# Mutating an antibody Fv against FliW

The target was flagellar assembly factor FliW from Bacillaceae: MIIKTKYHGETQIQEDQTIVFKNGLPGFTGEKKFVILPLSEDSPFVVLQSVQSEELAFIVASPFVFFKDYGFDLDETTVELLEIESAEDVEVMAILTIEEPFEKSTANLMAPIVVNRRKMLAKQVILHDSSYLTKQPIGGEAC

The starting Fv, numbered sequentially along each chain, was: VH: QVQLVQSGAEVKKPGASVKVSCKASGYNFIVYRMHWVRQAPGQGLEWMGYIVLYNGKTKYNEKFKGKATMTSDTSASTAYMELSSLRSDDTAVYYCARDPFIPLLMDYWGQGTTVTVSS VL: DIVMTQSPSTLSASVGDRVTITCKASQSVYNGLAWYQQKPGKAPKLLISDASSLQSGVPSRFSGSGSGTEFTLTISSLQPDDFATYFCQQYYSTPLTFGQGTKLEIK

Here is the predicted structure of the unmutated complex.
């Protein structure tokens, strides 16, 4: 099917590429179907694009690429909702806020998106009791 | 403050090789990719390729495949570009330039390294 | 490869003038175009991205416009510091390619 996208114009997608948020995305509960689109060749950043809303897209990346010690446990409700059967099912993405200059850009490590890539189901999880930040700097000085 | 500091000028004979370094400071090195661009005397700019710093993956302009080799040392926040089998037409200024992927363009450049190839 | 052609190759102007430099792509690059300023003996400096987005710290007298295959860089009131060579560059597809440059000379 052909969809309108924020960064890629009209794009043909296959239904098996669609990631389903059964309860929608927090703040966008009517938005249940998304697709992952590449942003540029070899980029660690990709786009999580709503299938129905052209203007609704998030720039995301694996938090493990930039934050080696990042980690959390999934609660039983999330494991059941996403139909997770093994650790290999699980992919994690963090939503980025891109700024000008890029050094001010941040990652939301407190609210990762958990995806079961085998079942194509996803949920944004809130890590309420963690010390992780919603605006973790990614582009500035390491210290 | 973002800085890219390149190694000093080199004078080489034809057939030799040269390795240019580009040391980064003031930002998170691995989040970016590093481009290499050359400028022959009195000429425009020519893109040579890039290295993705978090995983070491490279992409070369086909013109420079087999001539240039791009590497990095993430622990030293340094990118390298090696030119092999130098010829007189490799005489140029060579720049490193960083790219945050978003936006997709070279926002900060090193000061340039002059490589002169003469007999 | 996408060929970028700038005009004019050399431009002479006085302080206070409005100057315009054009850049043509051999095929559509959409908004994937940047403008750079290069002074003698120095590295290029990014002025404009996405055809029209001014970079931080760049004076507001610089502006860019256009899309697809035709783009312009405009300096609304030329200053002595603007003496330089200007390059356009497409980043829509690899290999990344630059225009041949426009040398701006102050009368």
């Amino acid at each position: 099917m052909i969809i309108k996208t924020k960064y890629h114009g009209e794009t043909q997608i296959q239904e098996d590429q669609t990631i389903v948020f059964k309860n929608g995305l927090p703040g966008f509960t009517g938005e249940k179907k998304f697709v992952i689109l590449p942003l540029s060749e070899d980029s660690p950043f990709v786009v999580l694009q709503s299938v129905q809303s052209e203007e609704l897209a998030f720039i995301v990346a694996s938090p493990f690429v930039f934050f080696k010690d990042y980690g959390f446990d999934l609660d039983e409700t999330t494991v059941e909702l996403l139909e997770i059967e093994s650790a290999e099912d699980v992919e994690v993405m963090a939503i980025l806020t891109i700024e000008e200059p890029f050094e001010k850009s941040t990652a939301n490590l407190m609210a990762p998106i958990v995806v079961n890539r085998r079942k194509m189901l996803a949920k944004q999880v809130i890590l309420h009791d963690s010390s992780y930040l919603t605006k973790q700097p990614i582009g500035g000085e390491a210290c | 403050q973002v800085q890219l500091v390149q190694s000093g000028a080199e004078v080489k004979k034809p057939g030799a090789s040269v390795k240019v370094s580009c040391k980064a400071s003031g930002y998170n090195f691995i989040v970016y990719r590093m481009h290499w661009v050359r400028q022959a005397p009195g000429q425009g700019l020519e893109w040579m390729g890039y290295i993705v710093l978090y995983n070491g993956k490279t992409k070369y302009n086909e013109k420079f495949k087999g001539k240039a080799t791009m590497t990095s040392d993430t622990s030293a926040s340094t990118a390298y570009m090696e030119l092999s089998s130098l010829r007189s037409d490799d005489t140029a200024v060579y720049y490193c330039a960083r790219d945050p992927f978003i936006p997709l363009l070279m926002d900060y450049w090193g000061q340039g390294t002059t490589v002169t190839v003469s007999s | 490869d996408i060929v970028m052609t700038q005009s004019p190759s050399t431009l002479s102007a006085s302080v206070g003038d409005r100057v315009t430099i054009t850049c043509k792509a051999s095929q559509s690059v959409y908004n994937g175009l940047a403008w750079y300023q290069q002074k003698p003996g120095k590295a290029p400096k990014l002025l404009i991205s996405d055809a029209s987005s001014l970079q931080s710290g760049v004076p507001s007298r610089f502006s860019g416009s256009g899309s697809g295959t035709e783009f312009t860089l405009t300096i609304s009131s030329l200053q002595p510091d603007d003496f330089a060579t200007y390059f356009c560059q497409q980043y829509y597809s690899t290999p990344l390619t630059f225009g041949q440059g426009t040398k701006l000379e102050i009368k």

All structures and binding effects described here were predicted, and none was measured.

## Heavy-chain CDR-H1 and CDR-H2

The first variant put heavy-chain V52Q/L105P into the starting Fv, the initial template. V52 grazed target D42, and L105 had no steady target contact. With these mutations, predicted binding was much looser. No reliable pose emerged, so contacts could not explain the loss, although proline may have distorted CDR-H3.

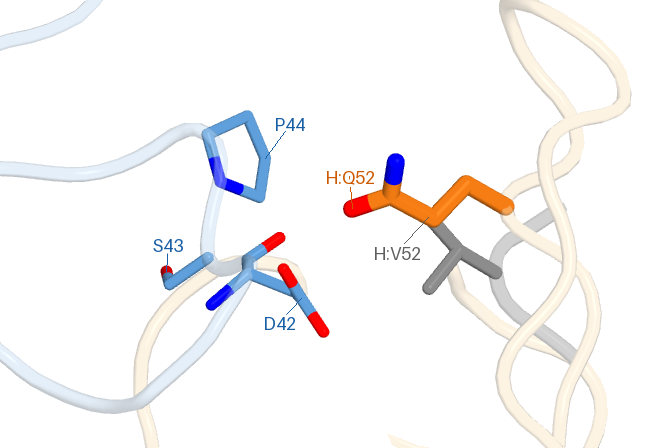
Heavy-chain V52Q, with the old side chain in gray, the new in orange, and target D42, S43 and P44 in blue. In every panel, a dashed line is a polar contact in that particular model; the text counts only contacts that most of the models share.

Heavy-chain I30Y/Y32L changed an isoleucine resting on target F66 and a tyrosine that contacted target F102 and hydrogen-bonded to the G139 backbone. The pair seemed to leave predicted affinity lower. Y30 only brushed target V65, L32 kept only F102, and heavy-chain N28 lost its bond to target I138. The original side chains probably fitted this surface better.

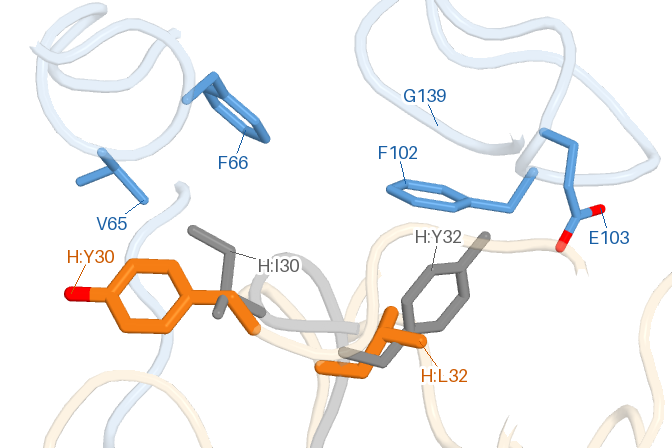
Heavy-chain I30Y/Y32L with target V65, F66, F102 and G139.

Heavy-chain I30L/K59G replaced that same isoleucine and a lysine salt-bridged to target E41. These mutations were expected to lower affinity sharply. The complex could not be modelled confidently. Removing a positive charge beside an acidic loop was a plausible cause, but the leucine could have contributed.

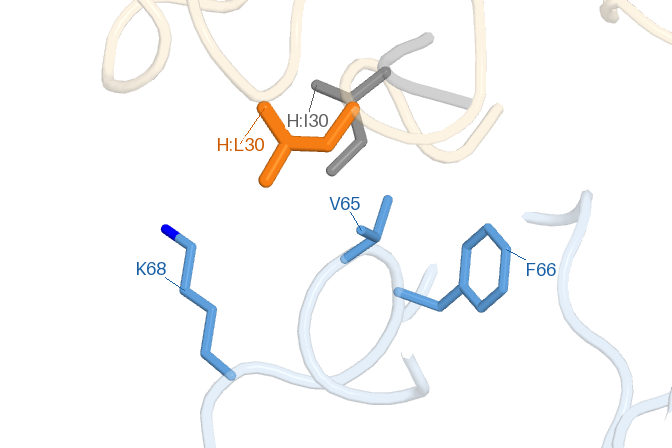
Heavy-chain I30L near target V65, F66 and K68.

## CDR-H3 and light-chain CDR-L2

Heavy-chain P103S came with light-chain Q55R. The proline had no lasting target contact, and the glutamine scarcely reached target E100. For this variant, modelled binding strength grew, and it became the template. R55 formed a salt bridge with E100, while S103 skimmed target S40. New hydrogen bonds joined heavy-chain R33 to target S40, heavy-chain F101 to target S43, and light-chain T94 to target E41. Charge pairing, a less constrained CDR-H3, or both may have helped.

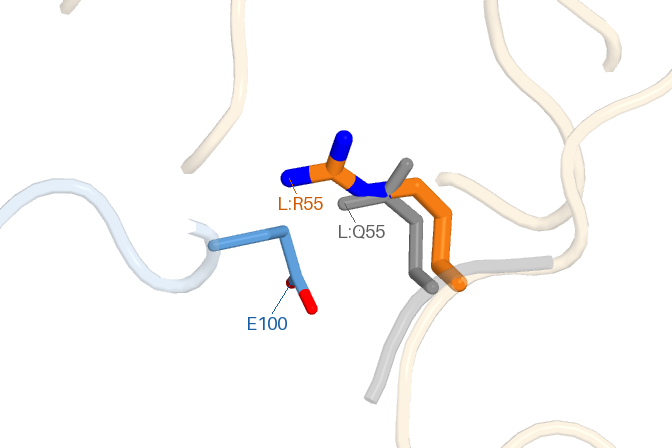
Light-chain Q55R beside target E100.

Heavy-chain I102W and light-chain S56Q altered an isoleucine nestled against target L39, F45 and I98, and a serine hydrogen-bonded to target E100. The computed verdict on binding was strongly unfavorable. W102 reached target I59 but lost F45, and Q56 gave up the E100 bond. Either larger side chain may have been too bulky for its site.

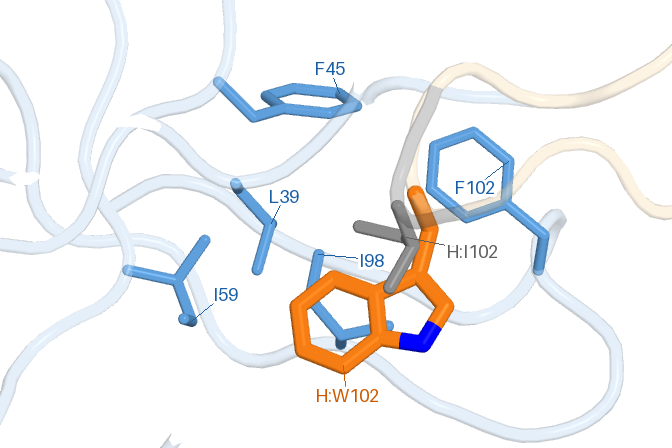
Heavy-chain I102W among target L39, F45, I59 and I98.

## Around the target's S40–F45 loop

In heavy-chain Y50T/L104F, the original tyrosine lay against target D42 and hydrogen-bonded to it, while the leucine grazed target S40. Introducing both gave far looser predicted binding. T50 had no steady contact, F104 merely brushed target E41, and the bonds from heavy-chain R33 to S40 and light-chain T94 to E41 disappeared. Threonine was probably too short to reach D42.

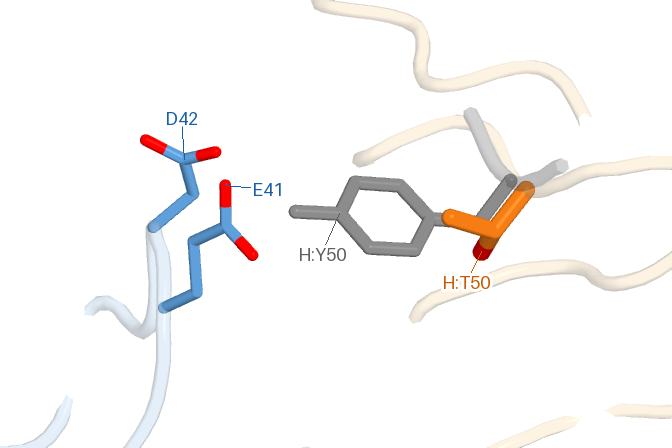
Heavy-chain Y50T with target E41 and D42.

Heavy-chain R33Y/Y54P replaced an arginine bonded to target S40 and the E41 backbone, and a tyrosine covering target P44 and V65. This appeared to leave modelled affinity far lower. No dependable pose was found, though proline could have both removed aromatic packing and bent CDR-H2.

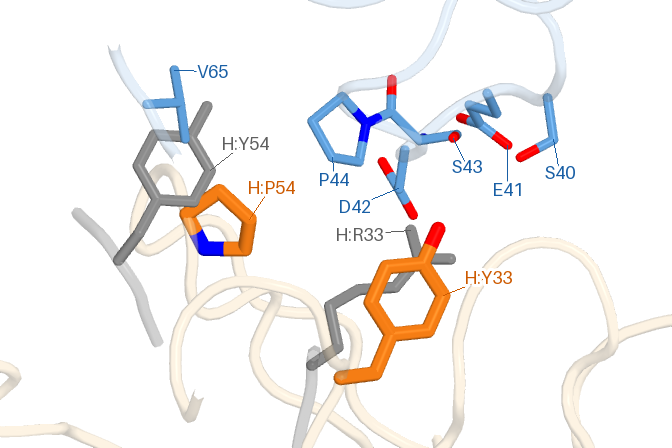
Heavy-chain R33Y/Y54P with target S40 through P44 and V65.

Heavy-chain G26Y/Y50H changed a glycine at the fringe of target E141 and the tyrosine bonded to target D42. The pair was expected to reduce affinity greatly. Y26 stayed peripheral, and H50 hardly reached D42. Like threonine, histidine may have lacked the length needed there.

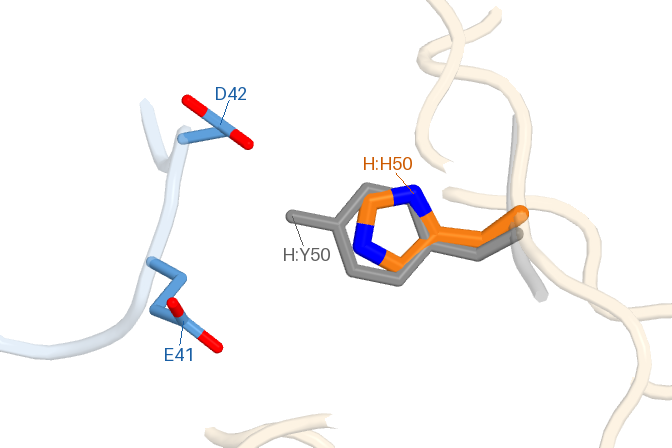
Heavy-chain Y50H beside target E41 and D42.

## The central loop contacts and their flanks

Heavy-chain N28T/R33M altered two hydrogen-bonding residues: N28 held the backbone of target I138 and G139, and R33 held target S40 and E41. For this variant, predicted binding strength shrank drastically. The pose was uncertain, so the cause stayed open, but methionine's side chain cannot donate hydrogen bonds as arginine's does.

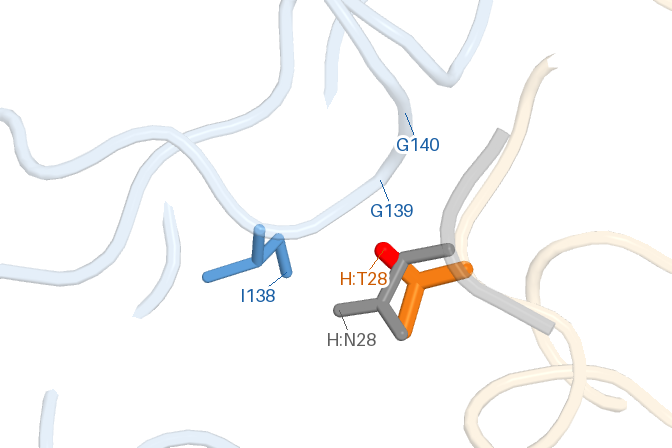
Heavy-chain N28T with target I138, G139 and G140.

Heavy-chain R33Y/F101S changed that arginine again, along with a phenylalanine lying across target S43, P44 and F45. The call on predicted binding was unfavorable. Y33 bonded to the target backbone from E41 to S43 but not to S40, and S101 kept most of the phenylalanine's contacts. Light-chain T94 lost its E41 bond. The new bonds apparently did not offset the loss of charge or packing area.

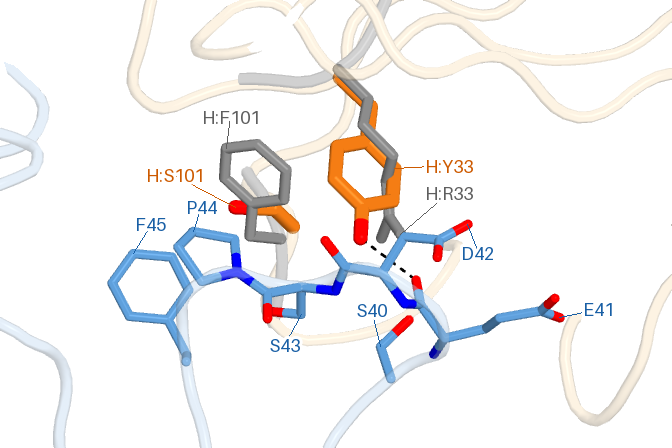
Heavy-chain R33Y/F101S along target S40 through F45.

Heavy-chain G26N accompanied light-chain R55H, replacing the glycine near target E141 and the arginine paired with target E100. Once they were introduced, modelled binding loosened. N26 remained marginal, whereas H55 had no steady contact. Histidine is shorter and mostly uncharged, so the missing salt bridge was the likely reason.

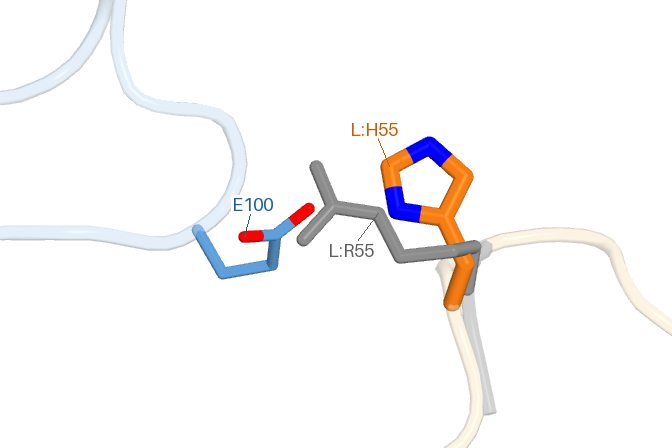
Light-chain R55H with target E100.

Heavy-chain N28H/F101K exchanged the asparagine bonded to target I138 and G139 and the ring over target S43 to F45. The mutations seemed to leave computed affinity much lower. No trustworthy pose resulted. A charge beside nonpolar P44 and F45 may have been costly, as may the loss of asparagine.

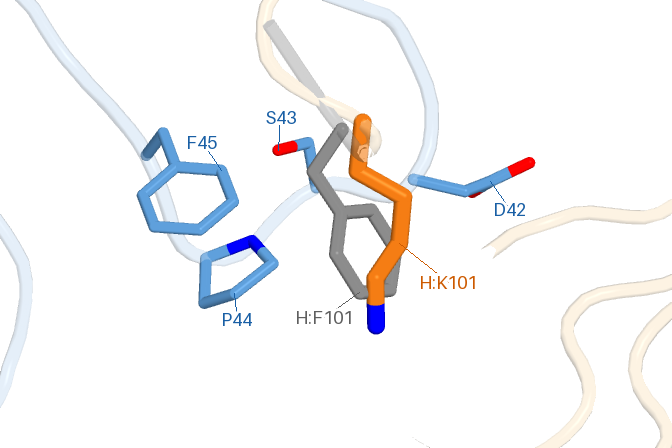
Heavy-chain F101K near target D42 through F45.

Heavy-chain R33M and light-chain T94G changed two residues hydrogen-bonded to target E41, with the arginine also holding target S40. Together they were expected to lower affinity steeply. Neither replacement kept a steady contact, and heavy-chain F101 lost its backbone bond to target S43. This suggested that the acidic loop needed polar partners.

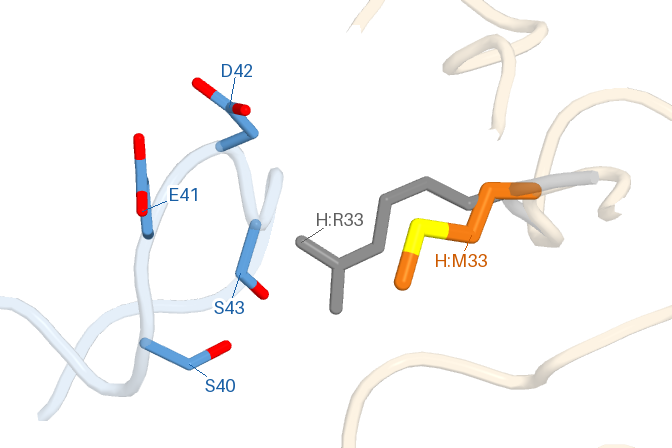
Heavy-chain R33M with target S40 through S43.

Heavy-chain N28Q/F101V revisited the asparagine at target I138 and G139 and the phenylalanine at target S43 to F45. Here, modelled binding strength fell a long way. Q28 made only glancing contacts, and V101 kept its backbone bond to S43 but packed only against P44 and F45. The longer amide probably fitted poorly, though valine's smaller surface could also have mattered.

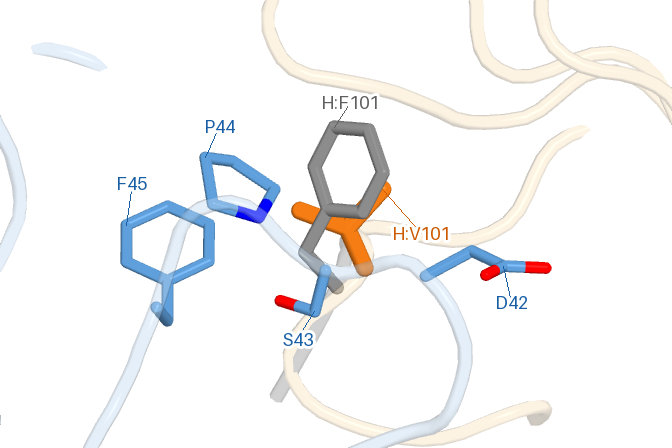
Heavy-chain F101V beside target D42 through F45.

Heavy-chain F101H and light-chain T94S replaced the ring on target S43 to F45 and the threonine bonded to target E41. The predicted effect on binding was favorable, and this variant became the template. H101 preserved the ring's contacts, and S94 added a backbone bond to E41. That glutamate also gained a hydrogen bond from heavy-chain Y50 and packing from heavy-chain L104, while losing packing from heavy-chain K59. A richer network around E41 may explain the gain, but neither mutation was tested alone.

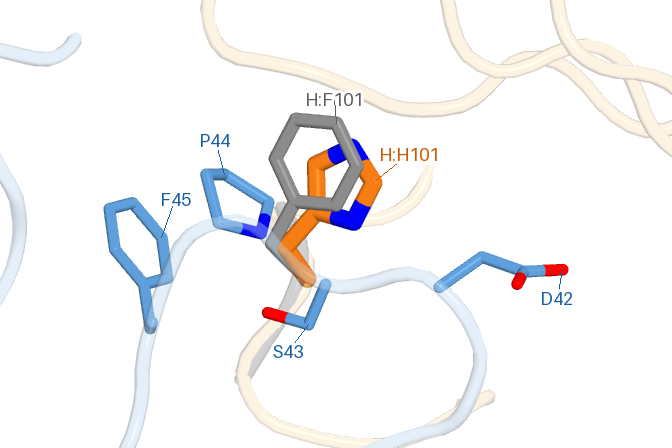
Heavy-chain F101H with target D42 through F45.

Heavy-chain H101L and light-chain S93K changed the histidine on target S43 to F45 and a serine skimming target E41. With both introduced, predicted binding held about steady, and the template was kept. L101 made the same contacts as histidine and K93 formed no salt bridge, while heavy-chain Y32 lost its packing against target G139. An aromatic ring seemed dispensable at heavy-chain position 101.

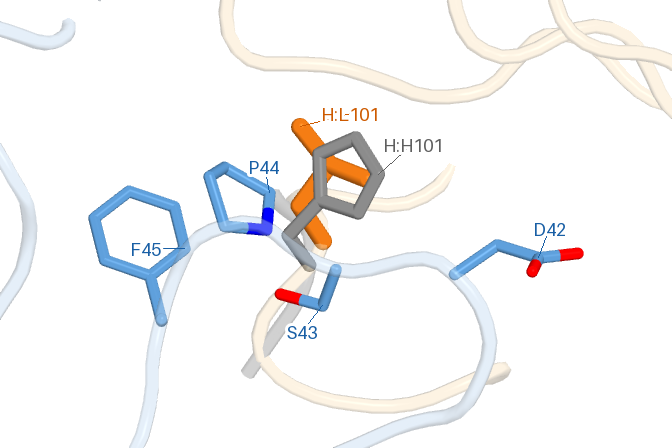
Heavy-chain H101L near target D42 through F45.

## The whole interface

The best design carried heavy-chain F101H/P103S and light-chain Q55R/T94S, and was predicted to bind far better than the starting Fv.

Its sequence was: VH: QVQLVQSGAEVKKPGASVKVSCKASGYNFIVYRMHWVRQAPGQGLEWMGYIVLYNGKTKYNEKFKGKATMTSDTSASTAYMELSSLRSDDTAVYYCARDPHISLLMDYWGQGTTVTVSS VL: DIVMTQSPSTLSASVGDRVTITCKASQSVYNGLAWYQQKPGKAPKLLISDASSLRSGVPSRFSGSGSGTEFTLTISSLQPDDFATYFCQQYYSSPLTFGQGTKLEIK

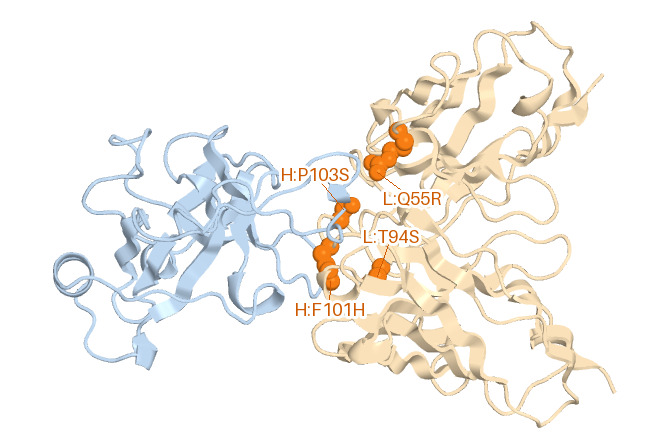
The final complex, with FliW in pale blue, the Fv in pale orange, and side chains that differ from the start as orange spheres.

The predictions favored positive charges and hydrogen-bond donors facing FliW's acidic patches. Target S40, E41 and D42 were held by heavy-chain R33, Y50, K57 and K59 and by light-chain S94. Target E100 paired with light-chain R55 and S56, and target E103 with heavy-chain R98.

On the nonpolar surfaces, the models favored a close fit: heavy-chain I102 against target L39, F45 and I98, heavy-chain I30, V31 and Y32 across target F66 and F102, and heavy-chain Y54 over target P44 and V65. Heavy-chain position 101 suited an uncharged side chain, such as histidine or leucine, large enough to span target S43 to F45. Every variant that replaced heavy-chain N28, beside target G139, fared much worse.

Because mutations came in pairs, these single-position preferences remained inferences. The predictions argued against shortening heavy-chain Y50, enlarging heavy-chain I102, putting proline into the heavy-chain loops, or removing the basic residues that faced the target's acidic side chains.